# Side-chain changes in a minibinder against TmpB

The starting design was a 65-residue minibinder that laid two helices against a largely helical surface of the target, TmpB.

Target sequence: MEKNISTHTKGISQADMEKWIEAVVQGTVDGKQVDEKTAKQLDRIGSRSVSLEEATRIAKVLNAVTAQEVTGDFNDAFNAIDLMMIIMEDELGVTQEKVGKAKDKLNEKREAYLKEKQEELRQKQQEEEQKKTESDSNEKVIQLKKNDEQ

Starting binder sequence: SVKEELIEMMEEEIEKLEEMKESVEEQLKTASGGDEEVLKEYIELVDDMIEFVEEMKEIVEEVDA

This is the structural model for those sequences.
Amino acid sequence: MEKNISTHTKGISQADMEKWIEAVVQGTVDGKQVDEKTAKQLDRIGSRSVSLEEATRIAKVLNAVTAQEVTGDFNDAFNAIDLMMIIMEDELGVTQEKVGKAKDKLNEKREAYLKEKQEELRQKQQEEEQKKTESDSNEKVIQLKKNDEQ
Amino acid sequence: SVKEELIEMMEEEIEKLEEMKESVEEQLKTASGGDEEVLKEYIELVDDMIEFVEEMKEIVEEVDA
Repeated sequence: MEKNISTHTKGISQADMEKWIEAVVQGTVDGKQVDEKTAKQLDRIGSRSVSLEEATRIAKVLNAVTAQEVTGDFNDAFNAIDLMMIIMEDELGVTQEKVGKAKDKLNEKREAYLKEKQEELRQKQQEEEQKKTESDSNEKVIQLKKNDEQ
Repeated sequence: SVKEELIEMMEEEIEKLEEMKESVEEQLKTASGGDEEVLKEYIELVDDMIEFVEEMKEIVEEVDA
């Protein structure tokens, strides 16, 4: 109906934002290791002017998507490994005992990863609360200049 | 055969894990301090997953050796 849907936006389109975020997560925003057509799309998207509010929103989305993407990728990898072990045992008769030491080692690292991710999130929440509470005065200026106060 | 299909699944998963490793390595380029150390541990986890899948693949290949 309306061609104005793509011009109706507050700036960056959802499709362009998704392409940009995906390229940032995969490390391809500079156009390396992608074909010329994709590199031109990324150059067009990346050269776009945005407001400070849009830049802030994009940065927050990138942080959330990056963390969610990594977590999802690890879950998918562990699920695939579990499926492979089931197939090995049920279809080929290879018991999980044969891979047991490597499996135990991997499980130890999986637990360490989950524990560190939870602790990292907790520490970031504490830092943001502490900054917000303590920087009640002229914190804006101090944040931009780094602090000169001692 | 199931054996051949399973080996192909393992090779595909290794390729996905290599891509995941590249993604974490890209994040590492902009990390500092404690974030850098955490991301290095994530890379080690991915490498261990690759090694585990490669070990499973070797075992499966020997089933009919």

All structures and outcomes described here were computed, and none was tested experimentally.

On the binder's first helix, V2 and K3 lay against target L92, while L6, M9, M10 and E13 gathered around target M84. Farther along, M20 met target D73 and F74. On the second helix, L45, V46 and M49 covered target F74, F52 and V53 met target I81, and M56 and V60 reached target M88. Binder D48 formed a salt bridge with target K109.

## E41V

E41V left the modelled interaction about as strong as before, so the starting design remained the running best. In the second helix, binder E41 had sat near the like charge of target E116. Valine removed that pairing and touched target Y113, but this apparently brought no net benefit.

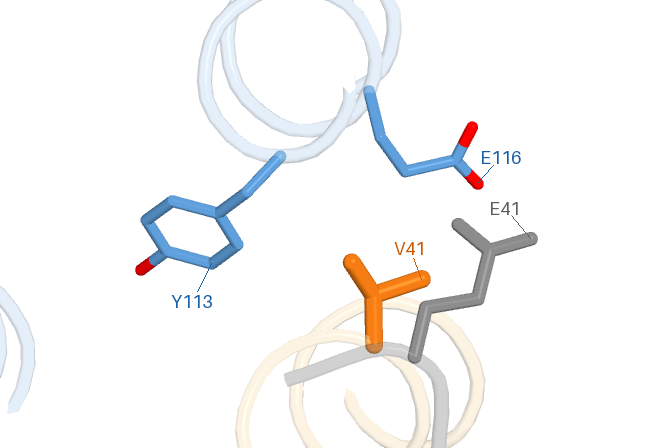
E41V beside target Y113 and E116, with the old side chain in gray, the new one in orange and target residues in blue. Here and below, any dashes link polar atoms that lie close in one sampled model; only those that persist from model to model count as bonds in the text.

## K3F

K3F was expected to reduce affinity and was dropped. The lysine, near the start of the first helix, had rested against target L92. Although phenylalanine might seem a natural partner for leucine, the design could not be placed reliably on the target, leaving no contacts to explain the loss.

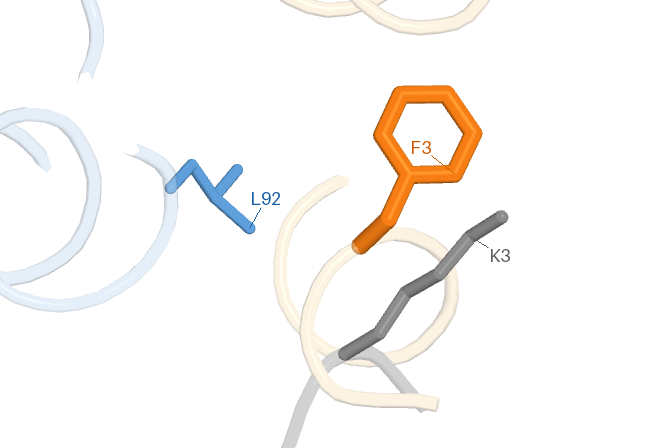
K3F with target L92.

## V53I

With V53I, predicted affinity was essentially unchanged, and valine stayed. Both side chains reached from the second helix to target I81, and binder V38 gained a contact with target Y113. Position 53 seemed to have room for an extra carbon without profiting from it.

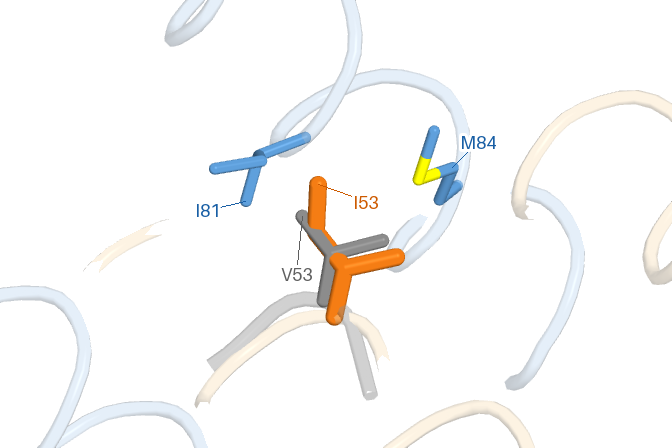
V53I with target I81 and M84.

## E13V+I59W+V63L

The modelled interface deteriorated with E13V+I59W+V63L, and none of these mutations was kept. Binder E13 had contacted target A80 and M84, I59 had met target V94 and K98, and V63, in the terminal loop, had grazed target L92 and V94. The new binding arrangement was uncertain. Tryptophan may have been too bulky, but its effect could not be separated from the others.

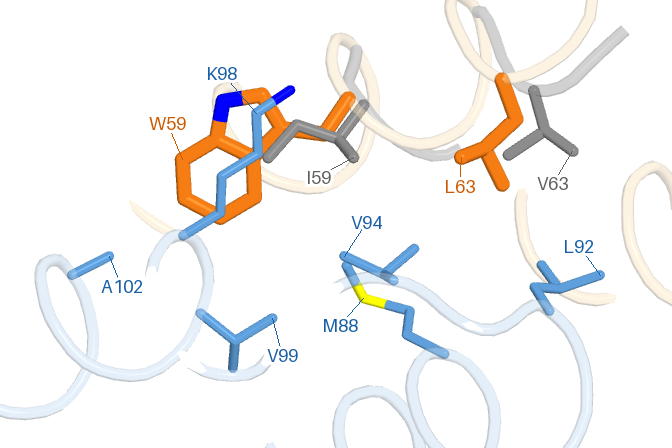
I59W and V63L near target M88, L92, V94 and K98.

## K3I+E51L

K3I+E51L gave a design expected to be a weaker binder, and it was set aside. Binder K3 had touched target L92, whereas E51 in the second helix had no consistent target partner. No dependable placement emerged. Both mutations exchanged a charge for a hydrophobic group, which may have suited these peripheral positions poorly.

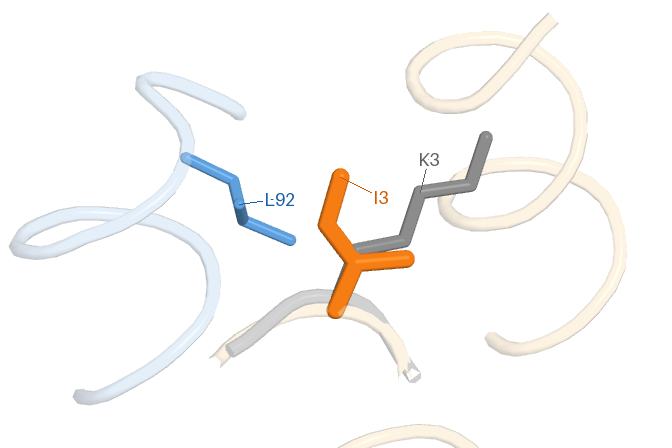
K3I beside target L92, with the variant laid onto the earlier design's pose.

## L17K+F52Q

The modelled interaction weakened with L17K+F52Q, so the pair was not retained. In the first helix, lysine made fuller contact with target A77 than L17 had. In the second, F52 had lain among target I81, M85, A102, K103 and L106, and glutamine lost M85 and K103 from that set.

Binder M49 also lost target F78, and gains elsewhere, including a hydrogen bond from binder Y42 to target D73, did not compensate. Placing polar groups against nonpolar surface may have been costly at either mutated position.

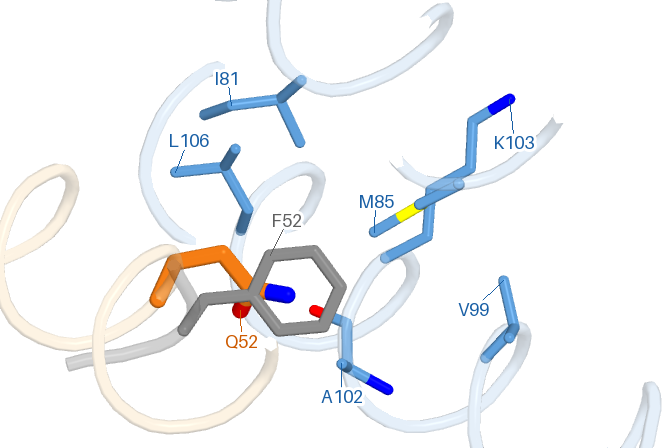
F52Q among target I81, M85, A102, K103 and L106.

## M10K+L45W

M10K+L45W was expected to reduce affinity sharply and was discarded. Binder M10 had met target M84 and M88, while L45 had met target F74 and Y113. The resulting complex was too uncertain to interpret. A charge among methionines and a large ring between aromatic residues were both plausible causes.

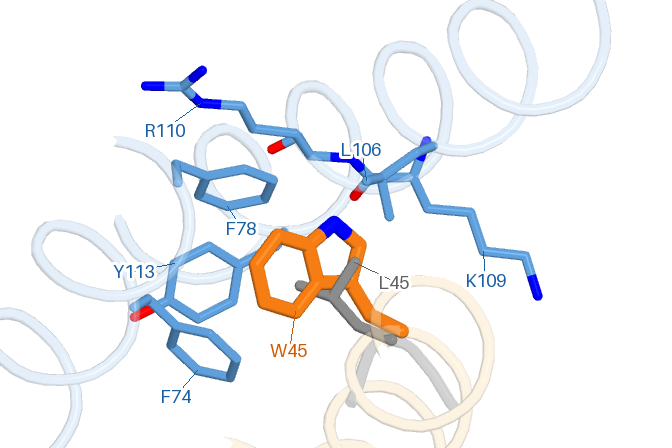
L45W near target F74, F78, K109 and Y113, with the variant laid onto the earlier design's pose.

## E13M+F52E

The modelled interaction held roughly steady with E13M+F52E, leaving the running best unchanged. Binder M13 kept the contact with target M84 and exchanged A80 for A77. Binder E52 gave up most of phenylalanine's partners but stayed against target A102 and formed a salt bridge with target K105. Meanwhile, binder M56 reached target I81, and I59 reached target M88. These gains may have offset the loss of the ring.

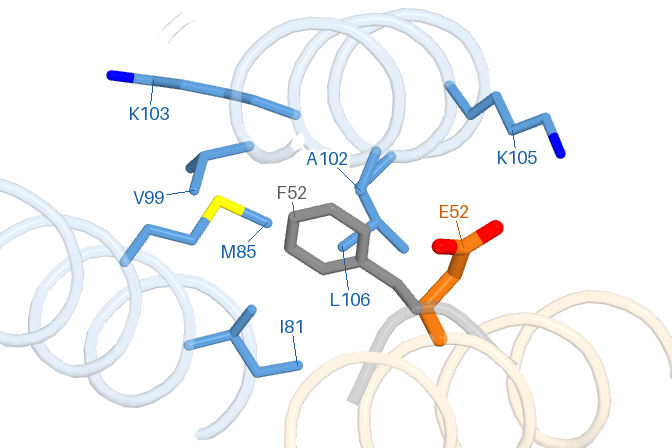
F52E with target I81, M85, A102, K105 and L106.

## M10V+V53A+E55A

M10V+V53A+E55A made the modelled interaction weaker and was not carried forward. Binder V10 still touched target M84 but no longer reached M88. In the second helix, A53 lost steady contact with target I81, and A55 lost glutamate's glancing contact with target A102. Every mutation shortened a side chain, probably leaving the interface less well filled.

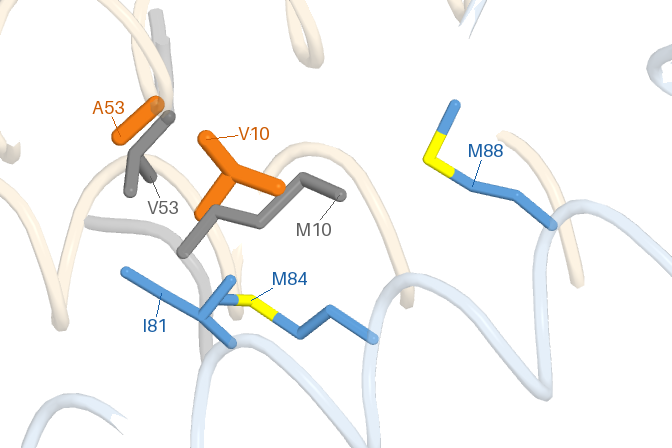
M10V and V53A with target I81, M84 and M88.

## K3V+L6D+V46Y

A much weaker binder was expected from K3V+L6D+V46Y, and the design was rejected. Binder L6 had nestled among target M84, I87 and M88, with K3 beside target L92 and V46 against target F74. The variant had no reliable position on the target. Burying aspartate in leucine's hydrophobic site was a likely penalty, although the other mutations could have contributed.

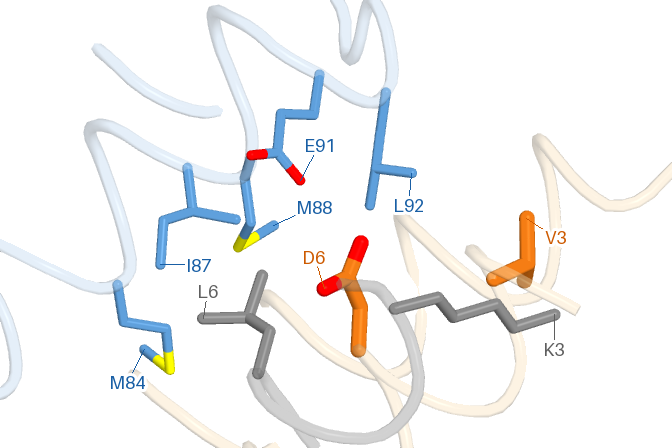
L6D and K3V near target M84, I87, M88 and L92.

## D35M

D35M made no appreciable difference to predicted affinity and was not adopted. Early in the second helix, the aspartate had only brushed target K124, and methionine met target N63 instead. This exchange at the edge of the interface appeared to count for little.

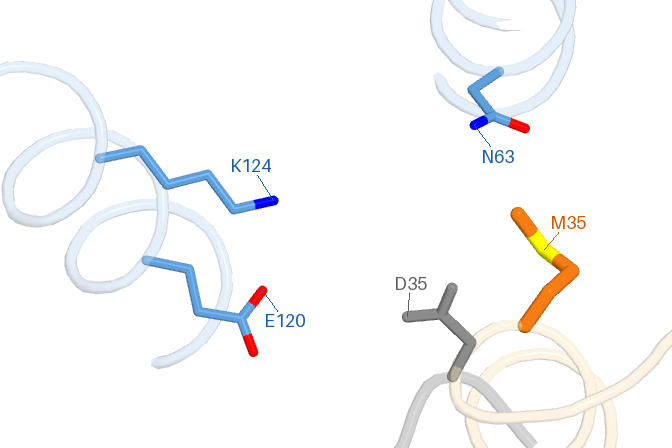
D35M with target N63, E120 and K124.

## Q27M+E41K

The modelled interface improved with Q27M+E41K, and this design became the running best. In the first helix, Q27 had skimmed target T66 and V70, whereas methionine settled against T66. Binder K41 replaced a negative charge near target E116 with a positive one, though their contact was slight. Binder Y42 also gained a hydrogen bond to the backbone of target V70, and I59 gained contact with target M88.

Closer packing and more favorable electrostatics could both have helped. The neutral outcome of E41V suggested that merely removing the glutamate was not enough.

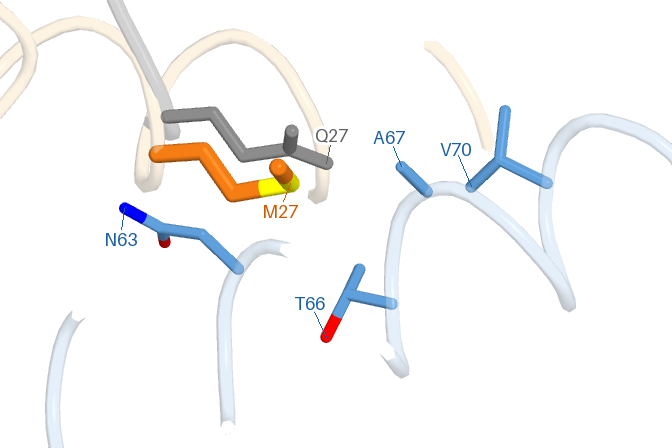
Q27M beside target N63, T66, A67 and V70.

## L6W+M27S

Applied to the new running best, L6W+M27S greatly weakened the modelled interaction and was dropped. Binder L6 had been seated against target M84, I87 and M88, and M27 against target T66. The new contacts could not be established. Tryptophan may have overfilled the first site, while serine may have been too short for the second.

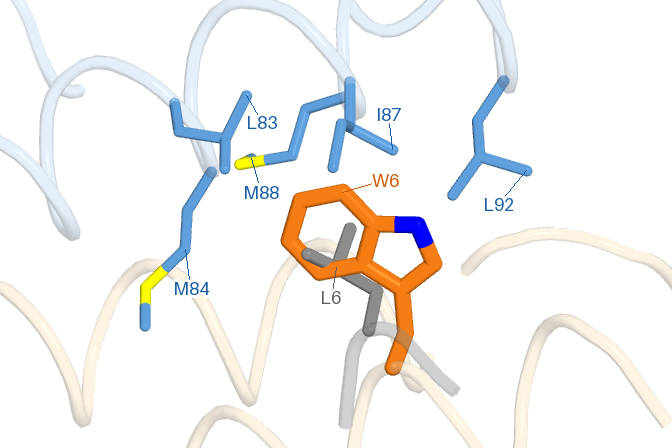
L6W near target M84, I87, M88 and L92, with the variant laid onto the earlier design's pose.

## L6F+V53M

The design carrying L6F+V53M was expected to be a far weaker binder and was not kept. Both larger side chains retained their partners, with binder F6 adding target L92 and M53 adding target M84. Nearby, however, binder V2 lost target E91, M9 lost target I87, and M10 lost target M88. The added bulk seemed to extend its own reach at the expense of the first helix's overall fit.

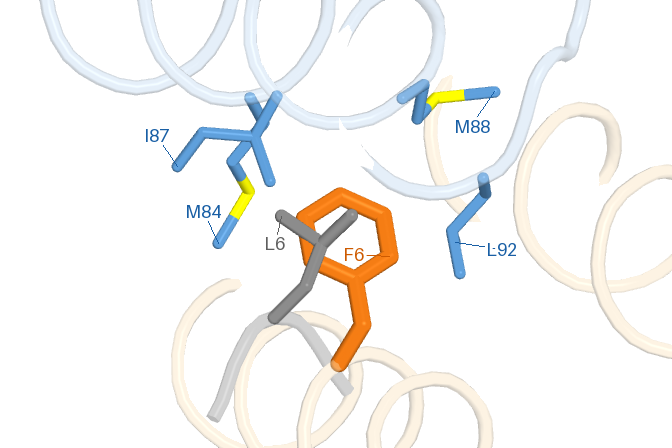
L6F with target M84, I87, M88 and L92.

## V2M+K3W

With V2M+K3W, the modelled interface deteriorated severely, and the running best stood. Binder V2 had rested against target E91 and L92, while K3 by now made only marginal contact with L92. The variant's placement was unresolved, so contacts offered no explanation. The outcome echoed the other designs with a hydrophobic residue at position 3, although only K3F isolated that change.

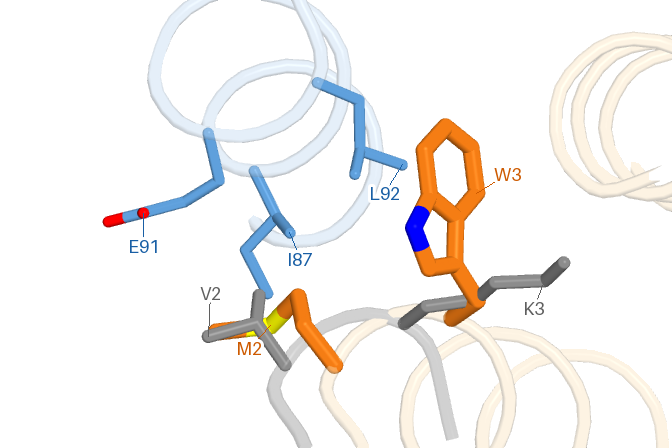
V2M and K3W near target I87, E91 and L92.

## M56Y

M56Y alone was expected to reduce affinity greatly, so methionine was retained. From the second helix, it had contacted target M84 and M88. Tyrosine kept M88, left M84 and reached target I81, M85 and A102. Binder F52 in turn lost I81 and M85 and gained target K105, while M49 lost target L106. The rigid ring appeared to displace its neighbor, and its hydroxyl may also have been poorly suited to this nonpolar site.

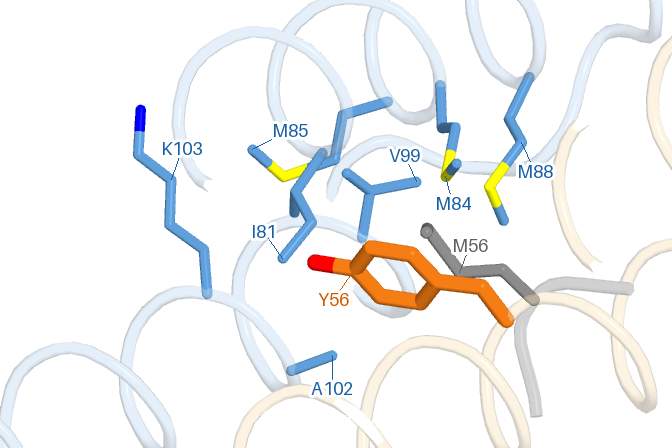
M56Y among target I81, M84, M85, M88 and A102.

## E13T

E13T strengthened the modelled interaction and joined Q27M+E41K in the running best. Threonine touched target M84, as glutamate had, so the contact changes lay elsewhere. Binder K16 formed a salt bridge with target D73, M20 gained target A77, and M9 moved from target I87 to L83. Binder Y42 lost its hydrogen bond to target V70, and M49 lost target F74.

A small, uncharged side chain probably sat more comfortably beside the target's methionine. The earlier valine and methionine replacements had also removed the charge, but accompanying mutations obscured their effects.

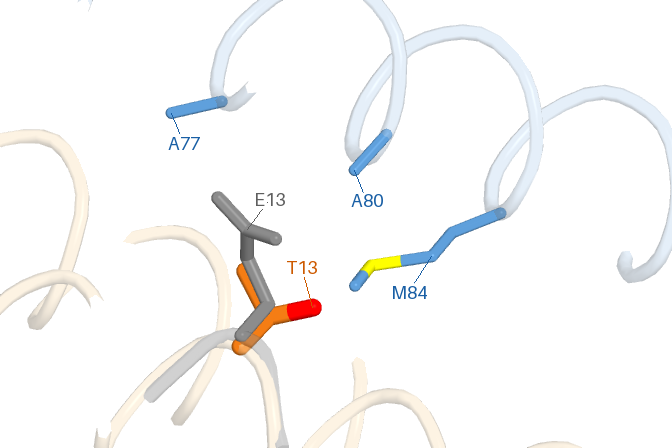
E13T with target A77, A80 and M84.

## V38L+L45H+I59L

The modelled interaction became much weaker with V38L+L45H+I59L, and these second-helix mutations were discarded. In the running best, binder L45 had contacted target F74, K109, R110 and Y113, of which histidine kept only F74. Binder L38 lost valine's contacts with target Y113 and E120, although L59 added target M88 and K98 to V94.

Binder D35 also lost a salt bridge with target K124, and K41 lost contact with target E116. The early part of the second helix seemed to have loosened, possibly because polar histidine could not stand in for leucine, but no design isolated that mutation.

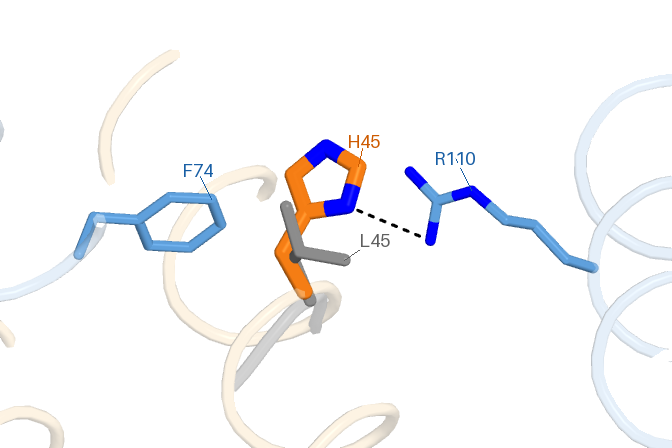
L45H beside target F74 and R110, with the old binder laid onto the new pose.

## M20L+Y42H+F52I

M20L+Y42H+F52I was expected to enhance affinity, and all three mutations were kept. Binder L20 retained target D73 and exchanged A77 for V70 and F74. Binder H42 kept target F74 and Y113, left V70 and formed a hydrogen bond to target E116. Binder I52 touched target K105 and L106, a smaller footprint than phenylalanine's.

Binder V24, V46 and M49 all gained contact with target F74, while the salt bridges from K16 to target D73 and from D35 to target K124 disappeared. Fuller enclosure of F74 and the new hydrogen bond plausibly outweighed the losses, though the credit belonged to the combination.

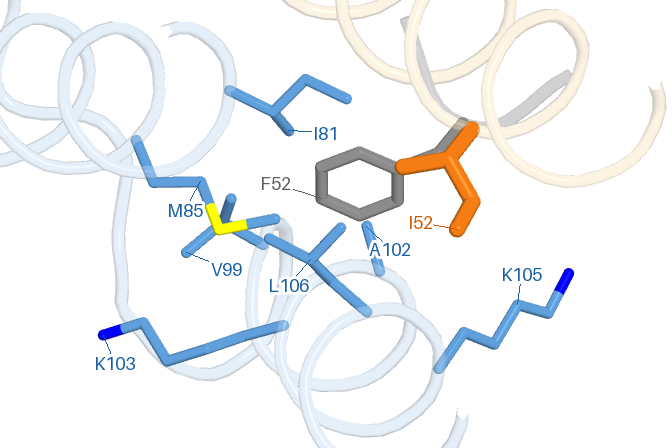
F52I among target I81, M85, A102, K105 and L106.

## E13T+M20L+Q27M+E41K+Y42H+F52I

The best design overall carried these six mutations and was expected to be a far stronger binder than the starting design. Its interface was predicted with confidence.

Final binder sequence: SVKEELIEMMEETIEKLEELKESVEEMLKTASGGDEEVLKKHIELVDDMIEIVEEMKEIVEEVDA

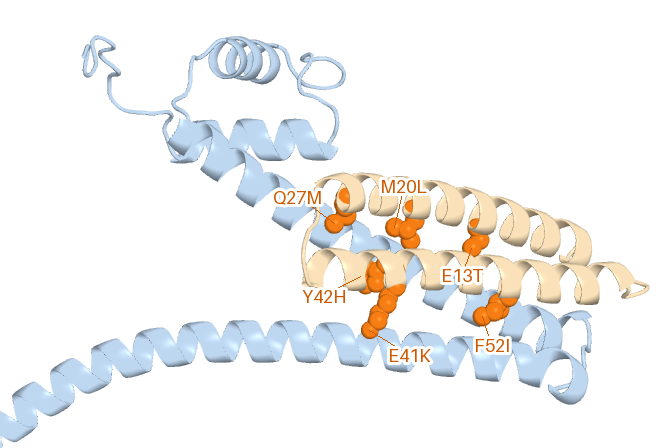
The whole final complex, with the target in pale blue, the binder in pale orange and side chains that differ from the start as orange spheres.

## What TmpB wanted from a binder

The predictions favored medium-sized hydrophobic side chains along both helices. Binder L6, M9, M10, V53, M56, I59 and V60 covered the target patch around I81, M84 and M88. Binder L20, V24, L45, V46 and M49 enclosed target F74. Small, neutral threonine at binder position 13 was the only individually demonstrated gain.

Around this core, the favored combinations placed binder M27 against target T66, with a positive charge at position 41 and a hydrogen-bonding histidine at 42 near target E116. Acidic binder residues D48 and E55 paired with target K109 and K105, respectively. Position 52 did not need an aromatic ring.

The predictions disfavored aromatic replacements at binder positions 3 and 56. They also went against combinations that put a charge or a ring at 6, lysine or valine at 10, tryptophan or histidine at 45, or alanine or methionine at 53. Extra contacts from a larger side chain were a poor guide to predicted affinity when its neighbors lost their own.